Client: The target is an HTH luxR-type domain-containing protein from unclassified Siphonobacter.

Target sequence: MPGYSSLLPPLTIAILDNRPMFTSGLKQALEREAHSVLEASDWAELEEKRSDTPLDLLLFSAHACSDQQISLPLDSFRLHNKSCKVVMYGYRNPISSLLPFFHGRIQGYLPETFTPTDLEACLRQLQSNQLYINTDLVYDLLLTRLADPTKKTVILSRMENTVADYLLKGMSISKIAELMNRKAPTISTVKKNIFRKTNVDNILDLAKILKPQ

Starting binder: GPAEQAARFRRLLAEFNRRFETMPPEEGRRRLEEMLEAANNAGPSRQENLRLFFEAYLRFEEKLAR

Predicted complex (target, then binder):
């Protein structure tokens, strides 16, 4: 028996995308399938509209976002919404930079040109606690990475990502410690871990690793 | 052929999972390379096997990061 779209329970879905014509059409399609949908153009509007309503799914547009504009807010969102699945779409940076997001930030990815059929397949896989990604993309991406044993995906903790962002903004350890309400030696240790994980010894090279071109 | 590669993928995945906690990184990379090729050539099972491979690859990356 196919357990397909007719078997999906109604979900509470948020769409975070600053393109109102796109989000309006996406909302209508999801509501036709009996889902409850709220739209927001930025994180502040999302929190205001959500008002502590539990979300089952976040559809997050990576359109015009740097990797840090994606990872930092998603880390914060995931901390407070641990059961919510996150699907990212429309990522325009090099696709090799997509891998870090699958380590605790997103459970699915849809290319910019996804269809309603793609979205439906994605939702079904997430309901089965499976990750969603295009399989041709998997093959091409990982073939290259496995062939080069020096390539590693950099996986930073939430605290490490926050500290890295401040370091890239040129802040001193003392200022970072003050902003984060932590002791300076703690921040220094986190910085050492960031440098070890990224295999760099200066901020300029760190920027090259965390902001791939 | 494709059915042979699909069966090979599942054997490789089972062994990878059994060895996962104790295998050295270089062994993991060799096993993942074999798994990727088998999954890609698995014919009708290609999509599901590549998805299973992706999940195994992500677990491997997390282990390397520890």
């Amino acid at each position: 028996m196919p357990g397909y779209s007719s078997l999906l329970p109604p979900l509470t879905i948020a769409i975070l995308d600053n393109r109102p014509m796109f989000t309006s059409g996406l909302k209508q399609a999801l509501e036709r399938e009996a889902h409850s949908v709220l739209e927001a153009s930025d994180w502040a509007e999302l929190e205001e509209k959500r008002s502590d309503t539990p979300l089952d799914l976040l559809l997050f547009s990576a359109h015009a976002c740097s990797d840090q504009q994606i990872s930092l807010p998603l880390d914060s969102f995931r901390l407070h919404n641990k059961s919510c699945k996150v699907v990212m779409y429309g990522y325009r940076n090099p696709i090799s930079s997509l891998l870090p997001f699958f380590h605790g930030r997103i459970q699915g990815y849809l290319p910019e040109t996804f269809t309603p059929t793609d979205l439906e397949a994605c939702l079904r896989q997430l309901q089965s606690n499976q990750l969603y990604i295009n399989t041709d993309l998997v093959y091409d991406l990982l073939l290259t990475r496995l062939a080069d044993p020096t390539k590693k995906t950099v996986i930073l903790s939430r605290m490490e990502n926050t500290v890295a962002d401040y370091l890239l903004k040129g802040m001193s350890i003392s200022k970072i410690a003050e902003l984060m309400n932590r002791k300076a030696p703690t921040i220094s240790t986190v910085k050492k871990n960031i440098f070890r994980k990224t295999n760099v010894d200066n901020i300029l090279d760190l920027a090259k690793i965390l902001k791939p071109q | 052929g494709p059915a042979e590669q699909a069966a090979r993928f599942r054997r490789l995945l089972a062994e990878f999972n059994r060895r996962f906690e104790t295998m050295p990184p270089e062994e993991g990379r060799r096993r993942l390379e074999e798994m990727l090729e088998a999954a890609n050539n698995a014919g009708p099972s290609r999509q599901e096997n590549l998805r299973l491979f992706f999940e195994a690859y992500l677990r491997f990356e997390e282990k390397l990061a520890r």

Consultant: All structures and binding outcomes here are predictions from modeled complexes, not measurements.

Client: After mutating R to I at position 46, how does the binder compare with the starting design?

Consultant: It is predicted to bind worse. R46, on the binder's third helix, forms a salt bridge with the target's D136. Isoleucine is short and uncharged, and keeps no steady contact with the target, so the lost charge pair is the likely cost. The starting design remains the parent sequence.

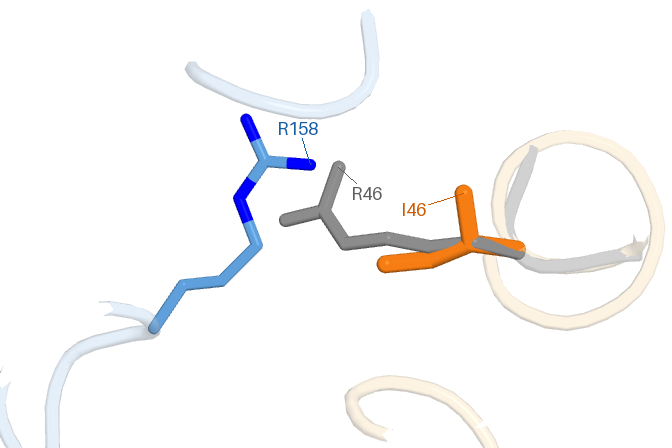
R to I at position 46 with the old binder laid onto the new pose, showing the old side chain in gray, the new in orange and target R158 in blue. Each close-up shows one of several predicted models, with close polar atoms joined by dashes; the description keeps to bonds found in a majority of the models.

Client: Give me a call on L to N at position 58: keep, cut or indifferent?

Consultant: Cut; predicted binding worsens sharply. L58, also on the third helix, rests against the target's F102 and H103. With asparagine, the complex cannot be modeled reliably, so there are no new contacts to read. A polar amide is probably a poor substitute for leucine against those rings.

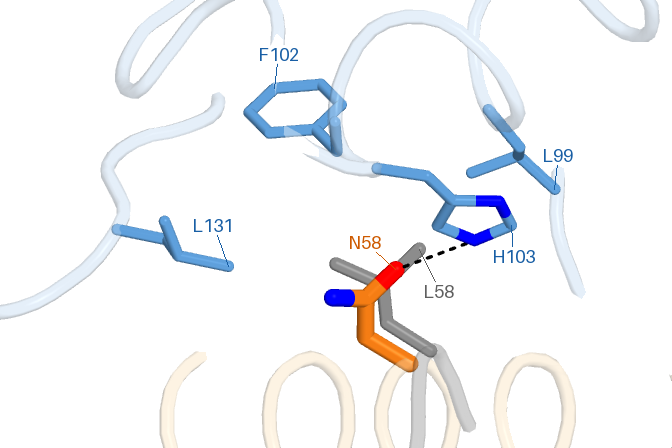
L to N at position 58, with target L99, F102, H103 and L131.

Client: Does the variant with R in place of L at position 58 outperform the parent sequence?

Consultant: No, it is predicted to underperform by a wide margin, again without a trustworthy placement. Arginine is longer than leucine and carries a charge that is costly to bury. The patch around target F102 seems to prefer something compact and nonpolar, so L58 stays.

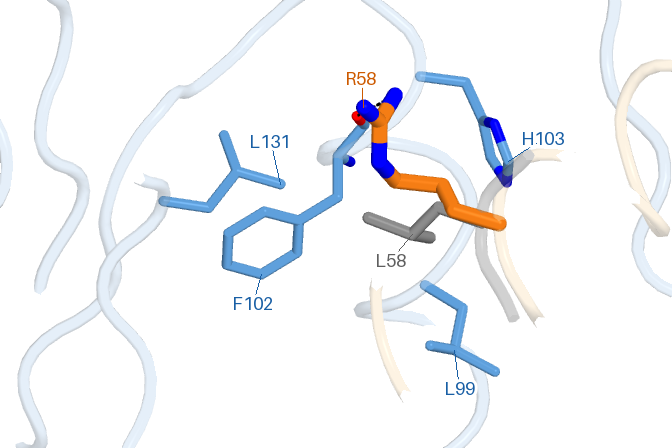
L to R at position 58, with target L99, F102, H103 and L131.

Client: Following Q to A at position 5, how does binding compare?

Consultant: It is predicted to be comparable. Position 5 lies on the binder's first helix, and neither residue has a steady target contact. Elsewhere, binder E55 gains a hydrogen bond to the backbone of target L131, with no evident benefit. The parent sequence is unchanged.

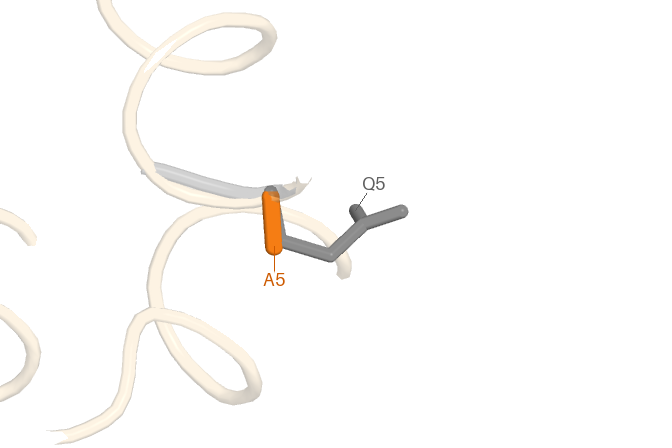
Q to A at position 5, with no target residue close enough to draw.

Client: Keep, cut or indifferent on F to L at position 54?

Consultant: Cut; computed binding worsens. F54 reaches from the third helix into a hydrophobic pocket formed by target L99, F102, L131, I133 and V138. Leucine retains only V138, and binder E62 also loses its hydrogen bond and packing with target H103. Leucine is nonpolar too, but apparently too small to span the pocket.

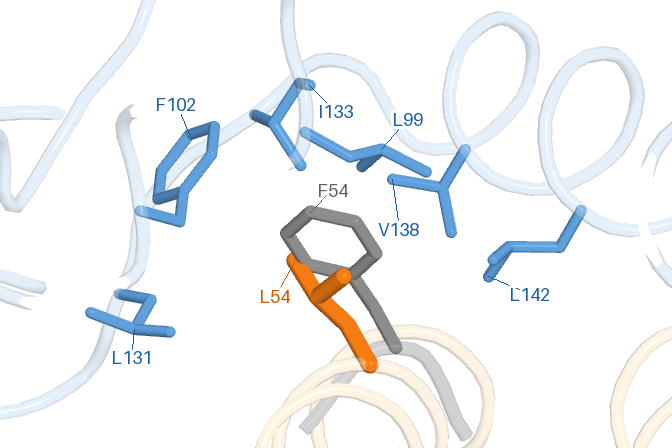
F to L at position 54, with target L99, F102, L131, I133, V138 and L142.

Client: Does F to V at position 54 outperform the parent sequence?

Consultant: No, it falls far behind in the prediction, and the binder has no dependable position on the target. Valine is smaller still, so it presumably leaves more of the pocket empty. The trend from phenylalanine through leucine to valine suggests that bulk matters here, and F54 stays.

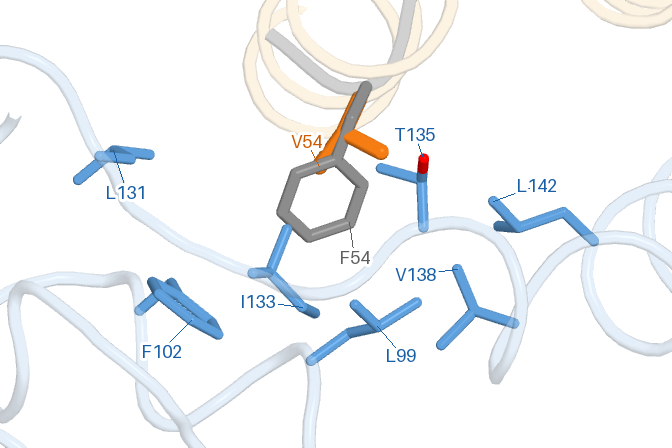
F to V at position 54, with target L99, F102, L131, I133, T135, V138 and L142.

Client: With Y to E at position 57, how does the binder compare?

Consultant: It is predicted to bind far worse. Y57 lays its ring from the third helix against target L142 and L146. The glutamate variant yields no credible complex. My inference is that replacing a broad ring with a negative charge spoils the cover over those leucines. Y57 is retained.

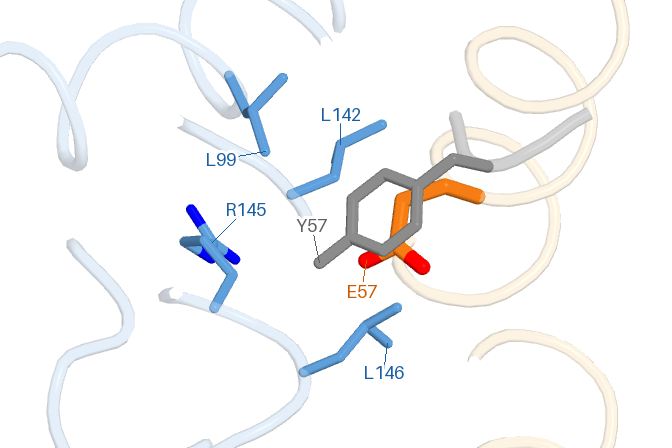
Y to E at position 57, with target L99, L142, R145 and L146.

Client: What is your call on E to F at position 33?

Consultant: Indifferent; predicted binding is flat. E33, on the binder's second helix, leans on target L146. Phenylalanine keeps that contact and reaches L143 as well. A ring beside leucines looks sensible, but the extra packing brings no clear return, so the mutation is not carried forward.

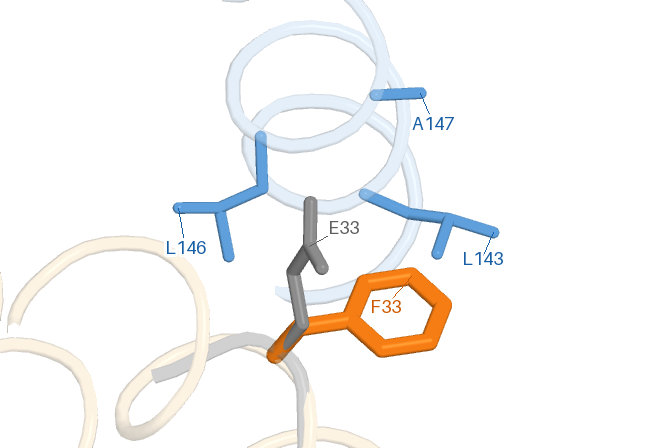
E to F at position 33, with target L143, L146 and A147.

Client: Does L to F at position 58 beat the parent sequence?

Consultant: No, it is expected to bind much more weakly. Leucine's contacts with target F102 and H103 give way to a complex too uncertain to interpret. Since phenylalanine fares badly alongside asparagine and arginine, being hydrophobic is not enough. The site probably needs leucine's size and shape too, and L58 stays.

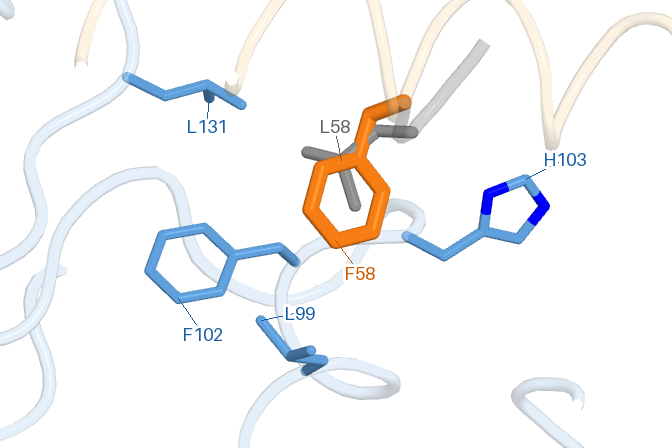
L to F at position 58, with target L99, F102, H103 and L131.

Client: After L to M at position 50, how does binding compare?

Consultant: It is predicted to be better. L50, on the third helix, sits against target T135 and Y139. Methionine keeps both and adds V138, plausibly because its longer, flexible chain reaches further along that surface. Nearby, binder F53 also meets V138, while R46 and R51 gain hydrogen bonds to target T135 and Q130, respectively. M50 joins the parent sequence.

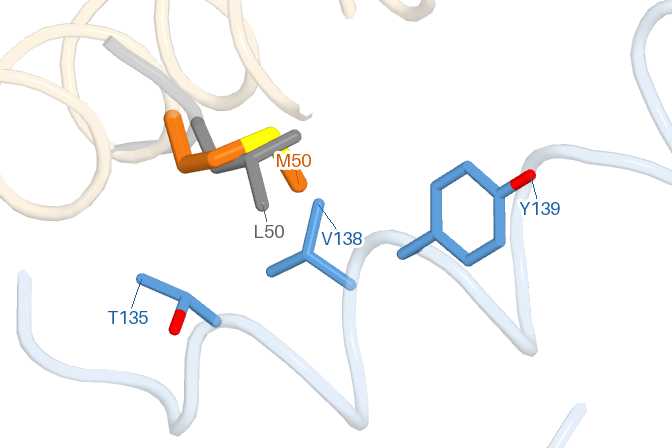
L to M at position 50, with target T135, V138 and Y139.

Client: Keep, cut or indifferent on E to Q at position 33?

Consultant: Keep; predicted binding improves. Glutamine touches target L146 just as glutamate does, and binder Y57 gains a hydrogen bond to target R145. The local contacts do not explain the gain. Losing the charge cannot be the whole story, since phenylalanine also removes it, but a neutral side chain that can donate a hydrogen bond may suit this spot. The parent sequence now carries Q33 and M50.

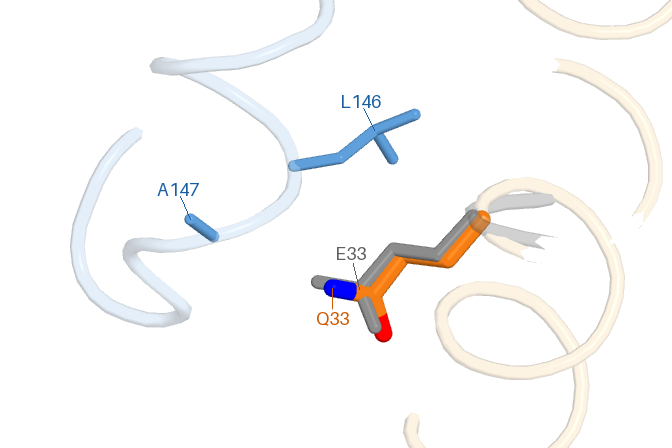
E to Q at position 33, with target L146 and A147.

Client: Does R to Q at position 51 outperform that parent sequence?

Consultant: No, it is predicted to underperform. R51, on the third helix, lies against target Q130 and hydrogen-bonds to it. Glutamine instead bonds to the backbone of target I133 and touches T135. Binder R29 loses its hydrogen bond to the target's L146 backbone, while Q47 loses its packing with T135 and F53 with L146. The new contacts apparently do not repay those losses, so R51 stays.

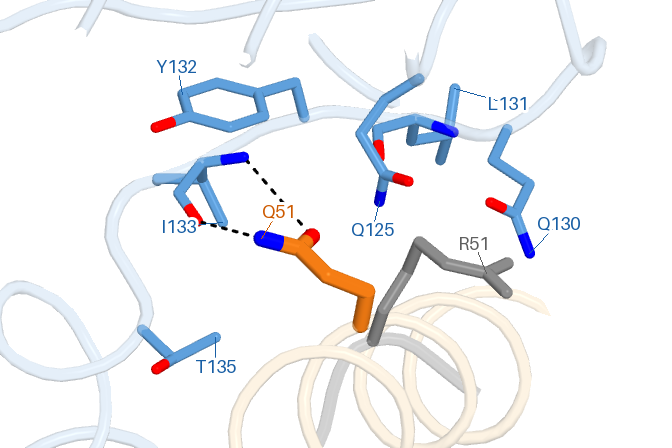
R to Q at position 51, with target Q125, Q130, L131, Y132, I133 and T135.

Client: Following F to L at position 53, how does the binder compare?

Consultant: It binds better in the prediction. F53, on the third helix, touches target V138, L142 and L146, whereas leucine keeps only L142. Binder Q33 gains a hydrogen bond to the L146 backbone, and R46 trades its hydrogen bond to target T135 for packing. Binder Q47 loosens from T135, and F54 from L142. These contacts offer no clear explanation, though a smaller side chain may let the helices settle more comfortably. L53 enters the parent sequence.

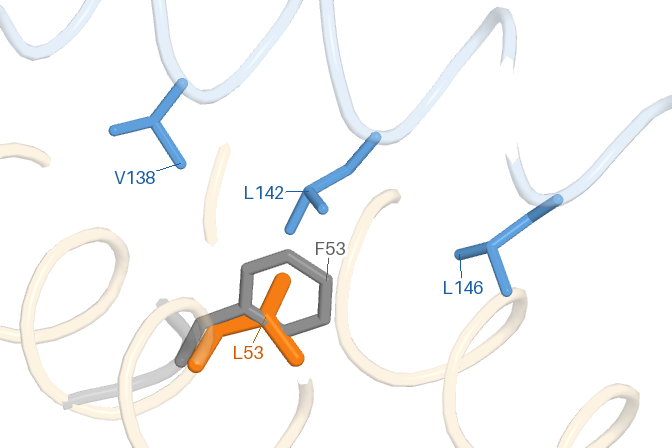
F to L at position 53, with target V138, L142 and L146.

Client: Give me a call on Q to P at position 47.

Consultant: Indifferent; computed binding is about level. Q47 only grazes target Q125 and T135, and proline just brushes T135, so there is little to lose. Proline often disrupts helices, but is probably tolerated this near the start of the third. The parent sequence keeps Q47.

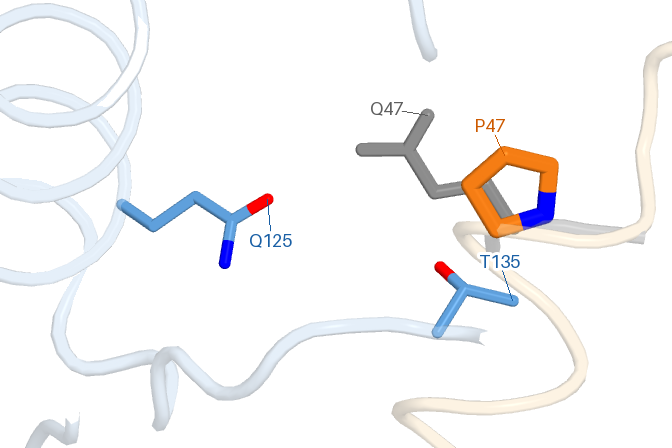
Q to P at position 47, with target Q125 and T135.

Client: Does R to S at position 51 outperform the parent sequence?

Consultant: No, it is expected to underperform. Serine gives up arginine's contact with target Q130 and hydrogen-bonds to Q125 instead. Binder Q47 also bonds to Q125 and regains T135, while R46 switches from packing against T135 to bonding with it. As with glutamine, new hydrogen bonds do not compensate, which suggests that arginine's reach to Q130, or its charge, matters. R51 stays.

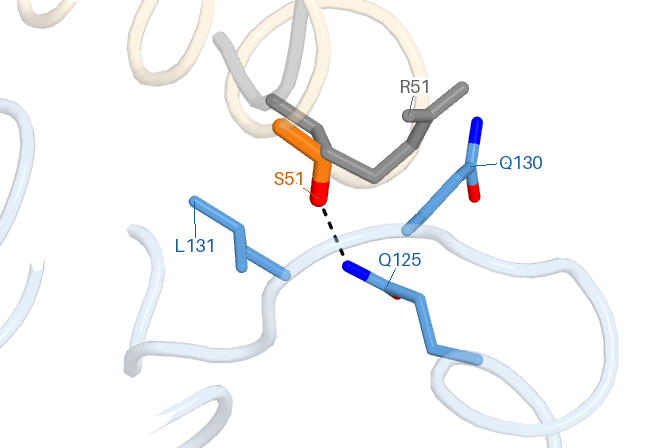
R to S at position 51, with target Q125, Q130 and L131.

Client: With R to Q at position 29, how does binding compare?

Consultant: It is predicted to be comparable. R29, on the second helix, hydrogen-bonds to the backbone of target L146 and rests against P149. Glutamine does both, so the positive charge appears dispensable. The parent sequence keeps R29.

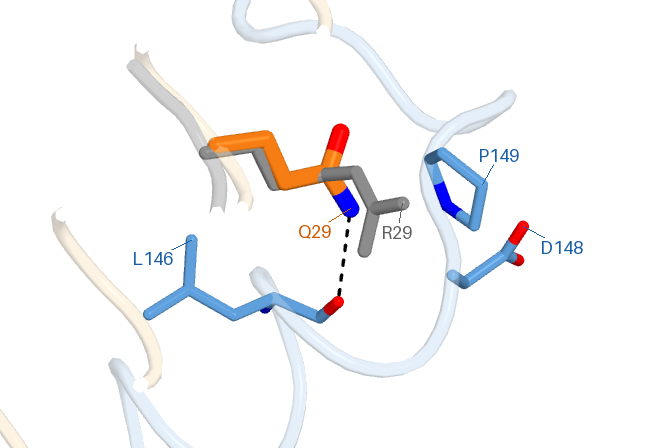
R to Q at position 29, with target L146, D148 and P149.

Client: Which design comes out best overall?

Consultant: The one combining L to M at position 50, E to Q at position 33 and F to L at position 53. It is predicted to bind far better than the starting design, with a confidently modeled interface.

Final binder: GPAEQAARFRRLLAEFNRRFETMPPEEGRRRLQEMLEAANNAGPSRQENMRLLFEAYLRFEEKLAR

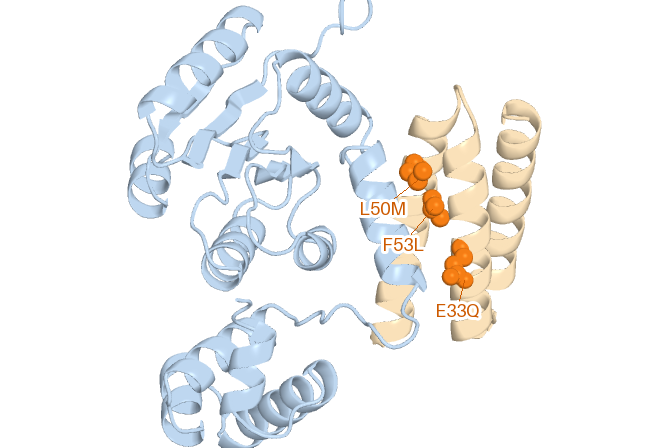
The final complex, with the target in pale blue, the binder in pale orange and the side chains that differ from the start as orange spheres.

Client: What does this target want from a binder?

Consultant: The predictions favor a closely fitted hydrophobic core on the binder's third helix. That means a large ring at 54 for the pocket around target F102, I133 and V138, leucine at 58 against F102 and H103, and tyrosine at 57 over L142 and L146. Methionine at 50 and leucine at 53 are each preferred to the starting residue. Binder L32, L36 and N40 extend the cover across target L146, L143 and Y139, though no round tests them.

Around that core, the predictions favor arginine at 46 for target D136, arginine at 51 for Q130, and glutamine at 33 with arginine or glutamine at 29 for the L146 backbone. Binder E61 and E62, also untested, hydrogen-bond to target H103, and E61 pairs with R145. Positions 5 and 47 tolerate the mutations tried.

The modeled results argue against shrinking 54, making 58 polar or bulkier, putting an acid at 57, or giving up the arginines at 46 and 51. Added contacts alone are a poor guide, since fit appears to matter more on this surface.